# Residue replacements in a minibinder against a Croceitalea pyridoxamine 5'-phosphate oxidase family protein

The surface covered by the binder combined strands, helices and loops, with a cluster of lysines and arginines alongside a patch of aromatic and proline rings. It belonged to a pyridoxamine 5'-phosphate oxidase family protein from Croceitalea. All structures and outcomes described here were predicted computationally, and none was tested by experiment.

Target sequence: MKQIIFQQLKNELITAGNKKGHPFRFFSLASMDNHNNLQQRTVVLRKVSDELELYFYTDKRSNKVAQLTANQKTSTLFYHPEKLLQLQIQGISSLLRDEKQVQQLWSEIPLNSRKDYATKRSPGSTIANHEEIDYLIEENNFCVIKIVPKVIEYLRLGNPNHVRIKYTKDNNKWKGQFLVP

Starting minibinder, 67 residues: MRRADVRLVEELSLDRRTFRFRFRVGDREYTFTFEVEGADDPEEVEGFRRYSRRRARHLAARLEAAR

Modelled complex:
Amino acid sequence: MKQIIFQQLKNELITAGNKKGHPFRFFSLASMDNHNNLQQRTVVLRKVSDELELYFYTDKRSNKVAQLTANQKTSTLFYHPEKLLQLQIQGISSLLRDEKQVQQLWSEIPLNSRKDYATKRSPGSTIANHEEIDYLIEENNFCVIKIVPKVIEYLRLGNPNHVRIKYTKDNNKWKGQFLVP
Amino acid sequence: MRRADVRLVEELSLDRRTFRFRFRVGDREYTFTFEVEGADDPEEVEGFRRYSRRRARHLAARLEAAR
């Protein structure tokens, strides 16, 4: 039972990394700032490895990158509103530093979308004019963050019973423990 | 006292990646704003918009039911 559920949650995450319409594609990411306050935002899941490493893309100048560089611990939340399924994943983040891997991922981004990472300003900031954006196209601020999961909490609301399981990684194997929901 | 239908009253695009939804449930209105970072293309942004609308509708219904 617990291993069947683990394979299902793994397949859900891997699918979300490849399928734009999947609810797990949009997840909440928590990070610690330099005032010891928690910060949170929604980001896009881009890839999930067979080892359940989670990848997302961002601008290397953003607050979240500075925060995760100073404190690698993160918590993530995935929610599927139709299945009433929640995954909370605690993990350790890092910037992907392998230049070949980063360039490969960059090459897979559609050309018309690459401009979002070439601006001098962080996402969501205001700009003065179109020319400012054009002049900054040659600066690439594309950043890939990898999250290595340490704990996965599965919660599925059901009728008649809810299911809650805590998965922890021990000796490169995930082990599940049923919890009270 | 009966549960009321959840009706979308207003949906706004505040910017490319930020959407606001207002739902009416009975005689009350609930407003939710959702923002995503790093959505790359229009199809993905539209996917986020649909996901957010569904979340907002579910939240409005649950908040009203909990009263």
């Amino acid at each position: 039972m617990k291993q069947i559920i683990f394979q299902q949650l793994k397949n859900e995450l891997i699918t979300a990394g490849n399928k734009k319409g999947h609810p797990f594609r949009f997840f909440s990411l928590a990070s610690m700032d330099n005032h010891n306050n928690l910060q949170q935002r929604t980001v896009v899941l881009r890839k999930v490895s067979d080892e359940l490493e989670l990848y997302f893309y961002t601008d290397k100048r953003s607050n979240k990158v500075a925060q995760l560089t100073a404190n690698q611990k993160t918590s993530t939340l995935f929610y599927h509103p139709e299945k009433l399924l929640q995954l909370q994943i605690q993990g350790i983040s890092s910037l992907l530093r392998d230049e070949k891997q980063v360039q490969q991922l960059w090459s897979e981004i559609p050309l018309n979308s690459r401009k979002d990472y070439a601006t001098k300003r962080s996402p969501g900031s205001t700009i003065a004019n179109h020319e400012e954006i054009d002049y900054l196209i040659e600066e690439n601020n594309f950043c890939v963050i990898k999250i290595v999961p340490k704990v996965i909490e599965y919660l599925r609301l059901g009728n008649p019973n809810h299911v809650r399981i805590k998965y922890t990684k021990d000796n490169n194997k995930w082990k599940g423990q049923f919890l009270v929901p | 006292m009966r549960r009321a239908d959840v009706r979308l009253v207003e949906e706004l695009s505040l910017d490319r990646r930020t959407f606001r939804f207002r739902f009416r449930v009975g005689d009350r209105e609930y407003t939710f704003t959702f923002e995503v970072e790093g959505a790359d293309d229009p199809e993905e942004v539209e996917g986020f918009r649909r996901y957010s609308r569904r979340r907002a509708r579910h939240l409005a219904a649950r908040l009203e039911a909990a009263r």

At the start, the binder loop spanning Val36 to Asp41 lay against target Thr42, Arg46 and their neighbours, while the following helix ran from target Lys20 past Phe26 to Glu82. Each variant was made from, and compared with, the best design so far. All replacements were in the binder.

## 1. Glu37Lys, Glu43Gln and Arg62Asp

The variant carrying Glu37Lys, Glu43Gln and Arg62Asp scored below the starting design. Loop residue Glu37 had formed a salt bridge with target Lys64, and helix residue Glu43 with target Lys20, whereas Arg62 had only grazed the target. No reliable binding mode emerged, so repulsion between the new lysine and Lys64 remained only a plausible cause.

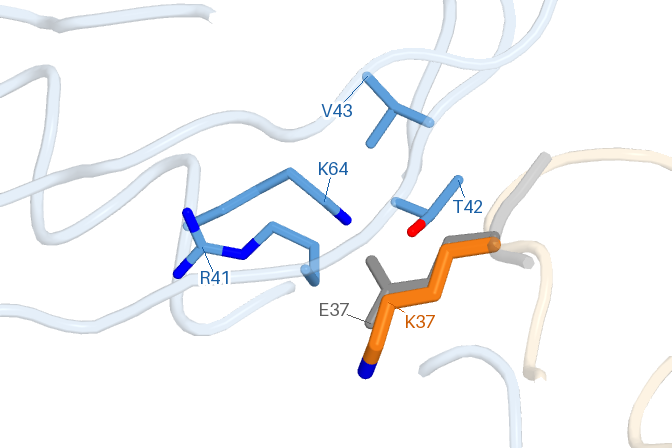
Glu37Lys overlaid on the earlier pose, with the old side chain gray, the new one orange, and target Arg41, Thr42, Val43 and Lys64 blue. These views use one predicted model apiece and draw its polar contacts as dashes; only those that persist from model to model count as bonds in the text.

## 2. Glu37Met and Glu44Ile

Computed binding went down with Glu37Met and Glu44Ile. These hydrophobic side chains could not reproduce the salt bridges from Glu37 to target Lys64, or from helix residue Glu44 to target Arg25 and Arg46. The binder's placement was uncertain, and neither replacement could be blamed alone.

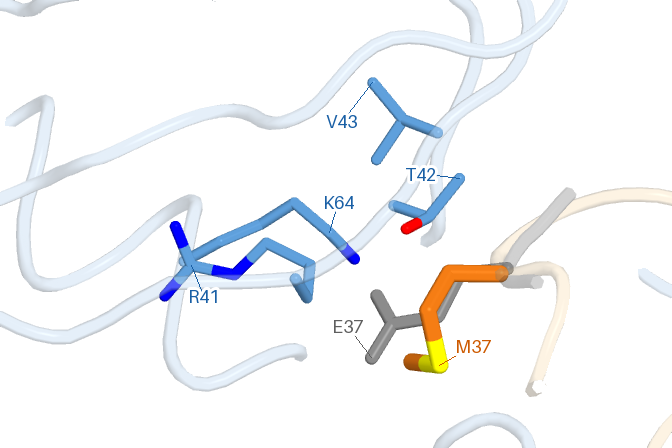
Glu37Met superimposed on the earlier pose, near target Arg41, Thr42 and Lys64.

## 3. Glu37Val, Glu44Asp and Arg62Glu

Together, Glu37Val, Glu44Asp and Arg62Glu were predicted to be neutral and were not kept. Val37 gave up the salt bridge to target Lys64 but still rested against Arg41 and made the backbone hydrogen bond with Thr42. Binder Asp44 preserved the pairing with target Arg25 and Arg46, and Glu62 made no lasting contact. A charge at position 37 thus appeared dispensable here, perhaps because valine suits an extended backbone.

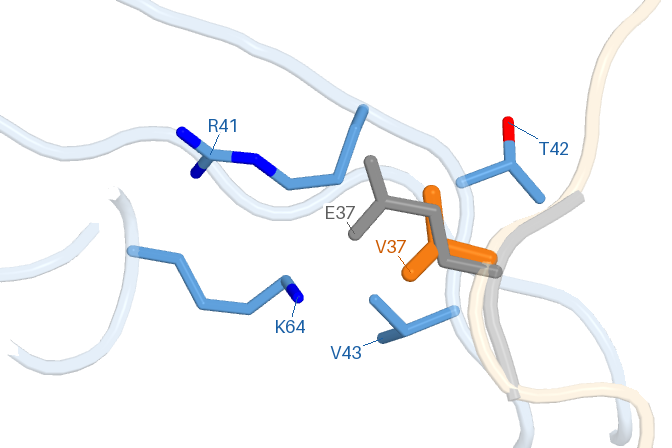
Glu37Val beside target Arg41, Thr42, Val43 and Lys64.

## 4. Arg16Ile and Glu37Asp

With Arg16Ile and Glu37Asp, the modelled interaction got weaker. Isoleucine removed the charge that had paired loop residue Arg16 with target Asp116, while aspartate shortened the reach of position 37 toward target Lys64. Either could have mattered, but the complex was too uncertain to show which.

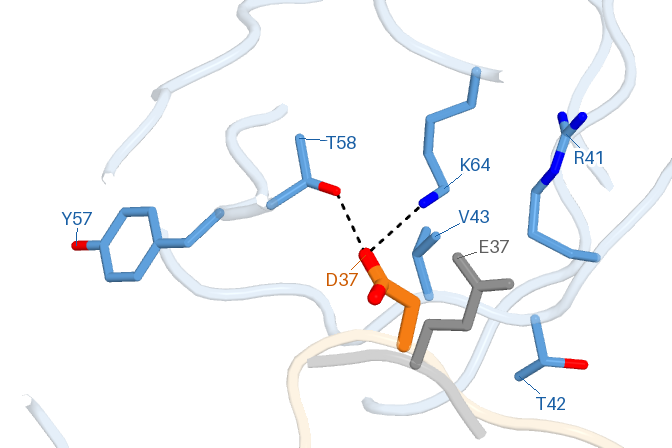
Glu37Asp among target Arg41, Thr42, Tyr57, Thr58 and Lys64.

## 5. Ala39Gln, Glu43Gln and Tyr51Phe

The combination of Ala39Gln, Glu43Gln and Tyr51Phe was predicted to be deleterious. It enlarged a loop residue near target Val44 and Arg46, neutralized the partner of target Lys20, and took the hydroxyl from a helix residue lying against target Pro23, Phe26 and Pro81. No dependable pose was available to explain the decline.

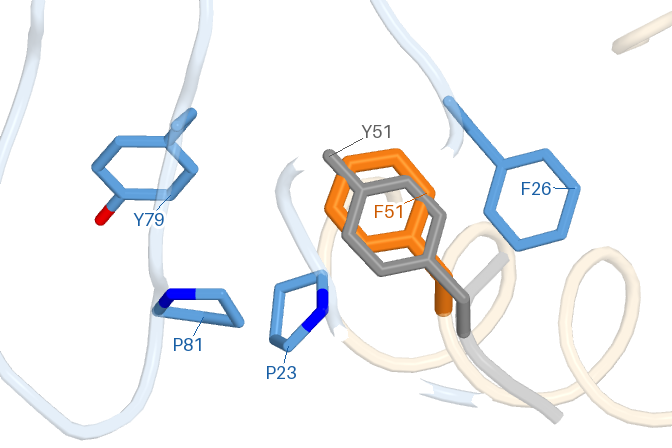
Tyr51Phe with target Pro23, Phe26, Tyr79 and Pro81.

## 6. Glu44Leu and Arg54Val

Glu44Leu with Arg54Val scored far above the starting design and became the best design so far. In the binder helix, Leu44 exchanged salt bridges to target Arg25 and Arg46 for packing against Lys20, Arg25 and Val44. Binder Val54 likewise traded a salt bridge to target Glu82 for contact with Pro81.

Lysine and arginine have long hydrocarbon stems, so even a basic patch can accommodate leucine, which also avoids the cost of stripping water from a carboxylate. This may have contributed, although the variant did not separate the two replacements.

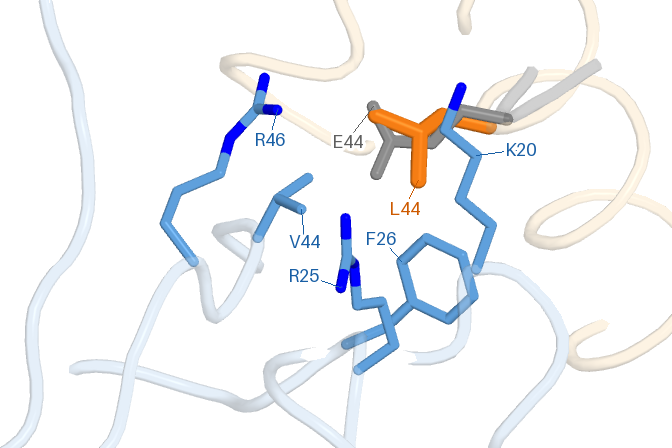
Glu44Leu amid target Lys20, Arg25, Phe26, Val44 and Arg46.

## 7. Asp40Thr and His58Tyr

Adding Asp40Thr and His58Tyr to the new best design lowered computed binding. Loop residue Thr40 still touched target Ser113, Asp116 and Tyr117, but lacked aspartate's salt bridge to Arg46 and hydrogen bonds to Ser113 and Tyr117. In the helix, Tyr58 met target Tyr79 and Leu84 in place of histidine's hydrogen bond and packing with Pro81. Packing apparently did not compensate for the lost polar contacts.

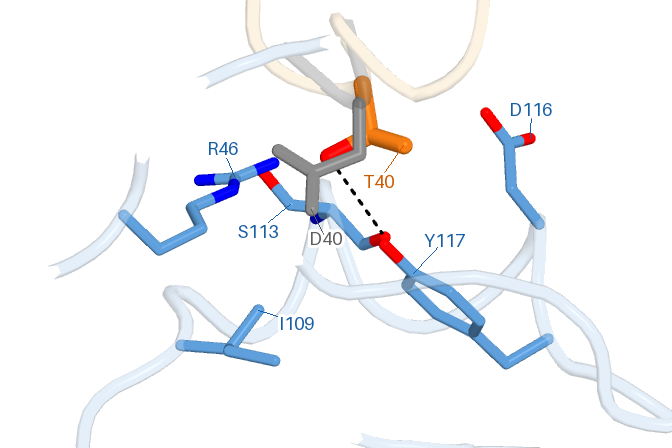
Asp40Thr facing target Arg46, Ser113, Asp116 and Tyr117.

## 8. Gly38Ala, Ala39Val and Glu43Asp

The modelled interaction became much weaker with Gly38Ala, Ala39Val and Glu43Asp. Asp43 retained the salt bridge to target Lys20, but the loop contacts changed. Val39 gained a backbone hydrogen bond to target Asp116, while target Arg46 lost its hydrogen bond to binder position 38 and its salt bridge to Asp40. Binder Arg17 also parted from Asp116. Added bulk probably displaced the loop.

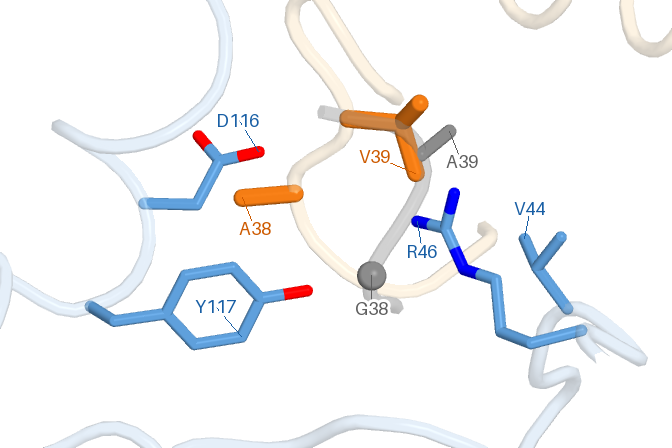
Gly38Ala and Ala39Val near target Val44, Arg46, Asp116 and Tyr117.

## 9. Ala39His and Gly47Ala

Ala39His and Gly47Ala were together predicted to be strongly deleterious. Both positions had made only marginal contact; now His39 engaged target Val44, Arg46 and Asp116, and helix residue Ala47 reached target Phe26. However, binder Gly38 and Asp40 again lost their hold on Arg46, and Asp40 lost its hydrogen bond to target Ser113. The original loop network seemed to be worth more than the added contacts.

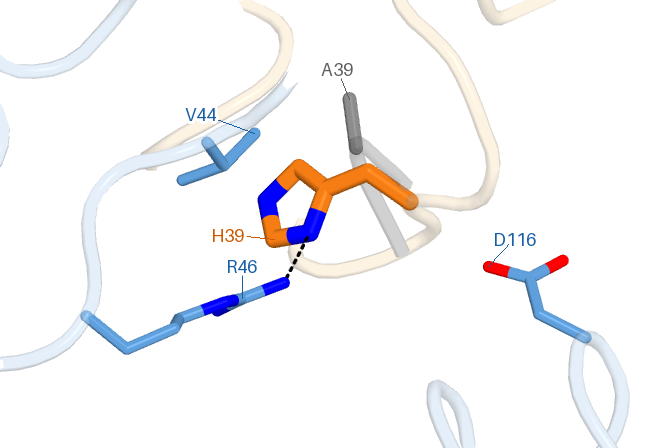
Ala39His alongside target Val44, Arg46 and Asp116.

## 10. Asp15Gly and Glu35Ser

Computed binding went up with Asp15Gly and Glu35Ser, and both were carried forward. Direct contacts at these strand positions did not explain the gain: before and after, position 15 had no stable partner and position 35 only brushed target Thr42. Binder Arg16 did regain its salt bridge to target Asp116, lost in variant 6, suggesting an indirect effect.

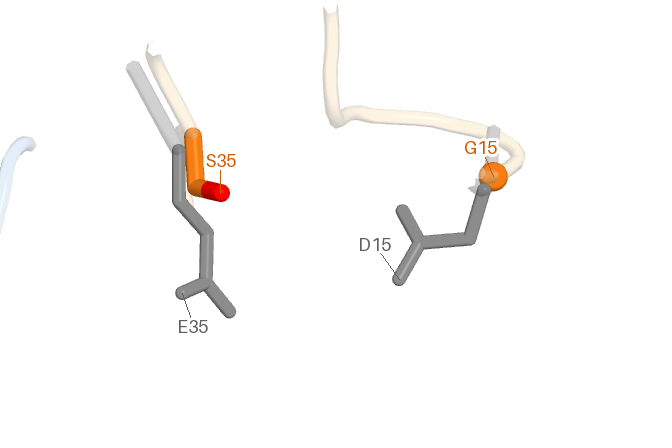
Asp15Gly and Glu35Ser, with no target residue close enough to be drawn.

## 11. Glu43Ser, Gly47Ala and Arg55Lys

The helix replacements Glu43Ser, Gly47Ala and Arg55Lys were jointly predicted to be beneficial, giving a new best design so far. Ser43 held target Lys20 by a hydrogen bond instead of a salt bridge, and Lys55 lay against target Tyr79 as arginine had. Ala47 set a methyl group against target Lys20 and Phe26, where glycine had offered almost nothing. Alanine also favors helices, making it a plausible contributor, although its effect was not isolated.

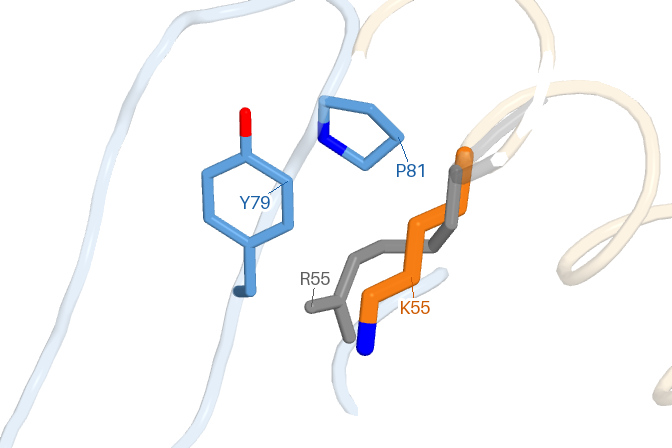
Arg55Lys next to target Tyr79 and Pro81.

## 12. Ala47Gln and Tyr51Ile

A variant with Ala47Gln and Tyr51Ile scored far below the best design so far. Tyr51 had covered target Pro23, Phe26 and Pro81 and hydrogen-bonded to the Tyr79 backbone. Isoleucine offered neither ring nor hydroxyl, and glutamine put a longer, polar group where alanine had fitted. The binder could not be placed reliably, leaving both explanations tentative.

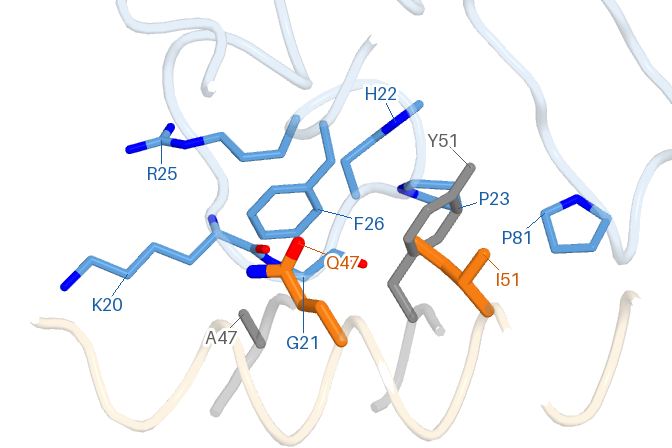
Ala47Gln and Tyr51Ile overlaid on the earlier pose, with target Lys20, Pro23, Phe26 and Pro81.

## 13. Glu37Tyr and Ala47Phe

Glu37Tyr and Ala47Phe sent computed binding sharply down. Large rings replaced the glutamate that had contacted target Arg41, Thr42 and Lys64 and the alanine beside target Lys20 and Phe26. Crowding was possible at either site, but no trustworthy complex emerged to confirm it.

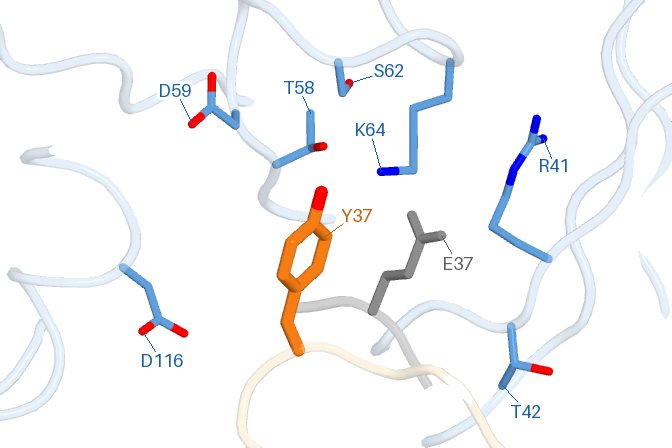
Glu37Tyr superimposed on the earlier pose, among target Arg41, Thr42, Lys64 and Asp116.

## 14. Asp41Asn and Ala47Arg

The modelled interaction weakened with Asp41Asn and Ala47Arg. Arg47 kept alanine's packing partners, but target Lys20 lost its salt bridge to binder loop position 41 and its hydrogen bond to Ser43. Binder Arg16 also separated from target Asp116. Removing a negative charge and adding a positive one probably made the surroundings less suitable for Lys20.

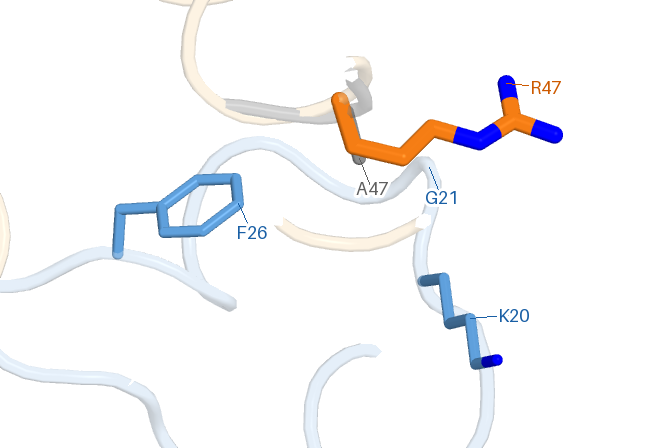
Ala47Arg beside target Lys20, Gly21 and Phe26.

## 15. Ser35Gln, Ala47Ile and Tyr51Phe

Ser35Gln, Ala47Ile and Tyr51Phe were predicted to be highly deleterious in combination. Gln35 remained peripheral, and Ile47 still met target Lys20 and Phe26. Phe51 lacked the hydrogen bond to target Tyr79 and left Pro81 for Gly21 and His22. Binder Val54, Lys55 and His58 also lost their packing at target Tyr79 or Pro81, suggesting that extra bulk at 47, the missing hydroxyl, or both had shifted the helix.

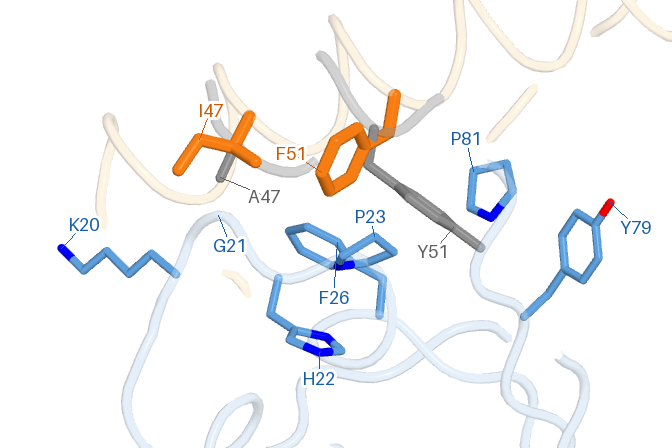
Ala47Ile and Tyr51Phe with target Lys20, Pro23, Phe26, Tyr79 and Pro81.

## 16. Ser43Glu, Ala61Leu and Arg62Ala

Computed binding was essentially unchanged by Ser43Glu, Ala61Leu and Arg62Ala, which were not retained. Glu43 restored a salt bridge to target Lys20 in place of serine's hydrogen bond, while binder Ala47 lost contact with that lysine. Helix residues Leu61 and Ala62 had no consistent target partners. Either serine or glutamate therefore seemed acceptable at 43.

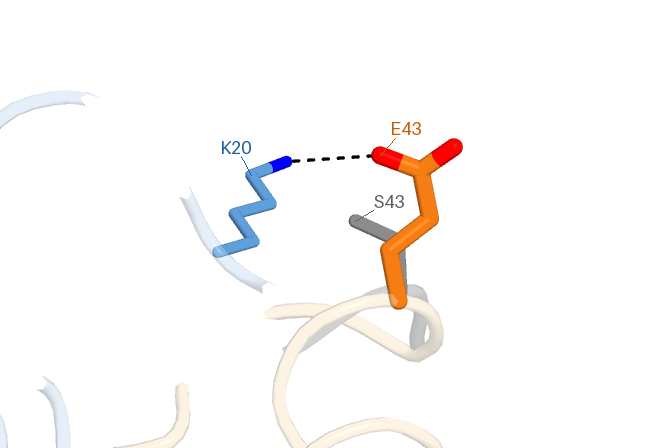
Ser43Glu and target Lys20.

## 17. Leu44Glu and His58Phe

With Leu44Glu and His58Phe, the modelled interaction got far weaker. Glu44 recovered the salt bridges to target Arg25 and Arg46 but surrendered leucine's packing, and Phe58 only skimmed target Pro81, against which histidine had rested. Binder Asp40 also came close to the like charge of target Asp116. The result agreed with a preference for leucine at 44, although Phe58 may have contributed.

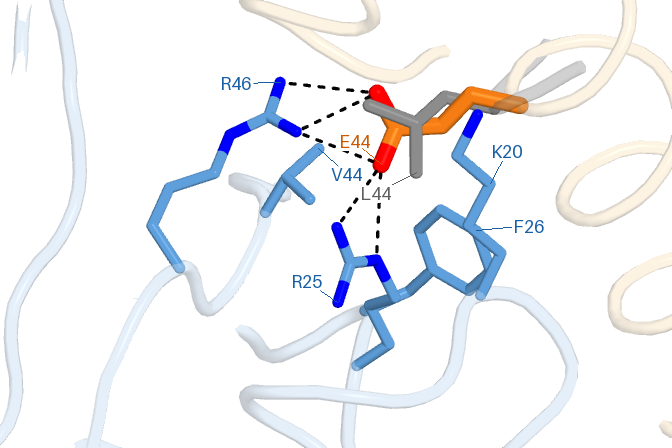
Leu44Glu among target Lys20, Arg25, Phe26, Val44 and Arg46.

## 18. Leu44Asp and Arg62Ala

Leu44Asp with Arg62Ala scored far below the best design so far. Asp44 paired with target Arg25 and Arg46 and still touched Lys20, but lost leucine's packing against Arg25 and Val44. Binder Asp40 again approached target Asp116. Because Arg62Ala removed only a glancing contact and had been tolerated in variant 16, the loss of leucine was the likelier cause.

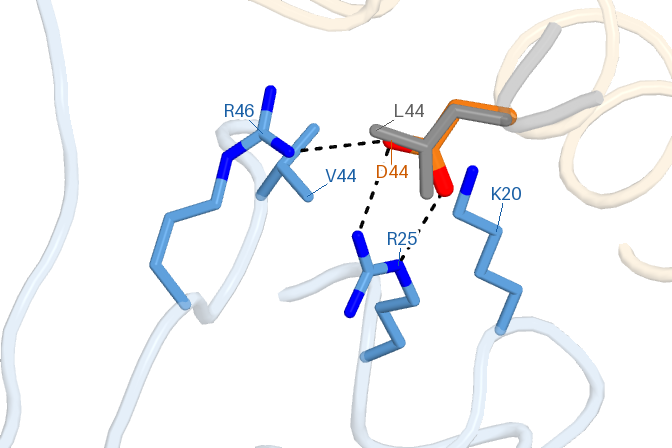
Leu44Asp near target Lys20, Arg25, Val44 and Arg46.

## The final design and the target's preferences

Variant 11 was the best design overall, carrying Asp15Gly, Glu35Ser, Glu43Ser, Glu44Leu, Gly47Ala, Arg54Val and Arg55Lys. It scored far above the starting design, and its interface was predicted with confidence.

Final sequence: MRRADVRLVEELSLGRRTFRFRFRVGDREYTFTFSVEGADDPSLVEAFRRYSRVKARHLAARLEAAR

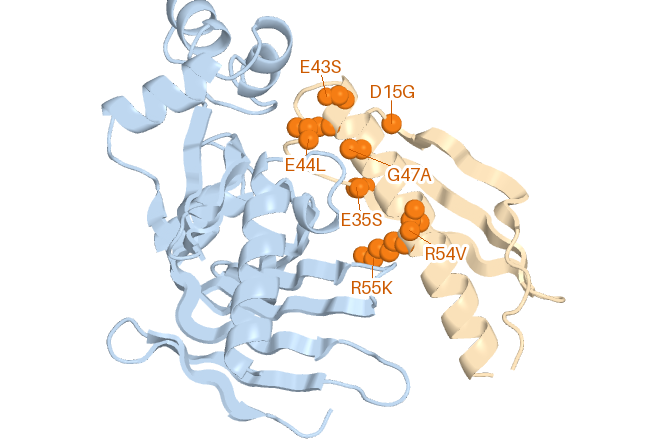
The final complex, with the target pale blue, the binder pale orange and side chains that differ from the start as orange spheres.

The predictions favored a binder with a compact polar loop. Glu37 paired its backbone with target Thr42, Gly38 and Asp40 held target Arg46, and Asp40 also bonded to target Ser113 and Tyr117. Around these, Asp41 and a serine or glutamate at 43 engaged target Lys20, while Arg16 and Arg17 paired with target Asp116.

Along the helix, the predictions favored closely fitting, largely nonpolar contacts: leucine at 44 against target Lys20, Arg25 and Val44, alanine at 47 and phenylalanine at 48 against target Phe26, and tyrosine at 51 for ring packing and a hydrogen bond to the target backbone. Val54, Lys55 and His58 extended this surface over target Tyr79, Pro81 and Glu82.

The predictions argued against acids at 44 despite their salt bridges, larger residues at 38, 39 or 47, and the loss of Asp40 or Tyr51. At 37, only valine appeared in a variant that matched glutamate. Because every variant combined several replacements, these preferences remained inferences, best supported where a pattern recurred.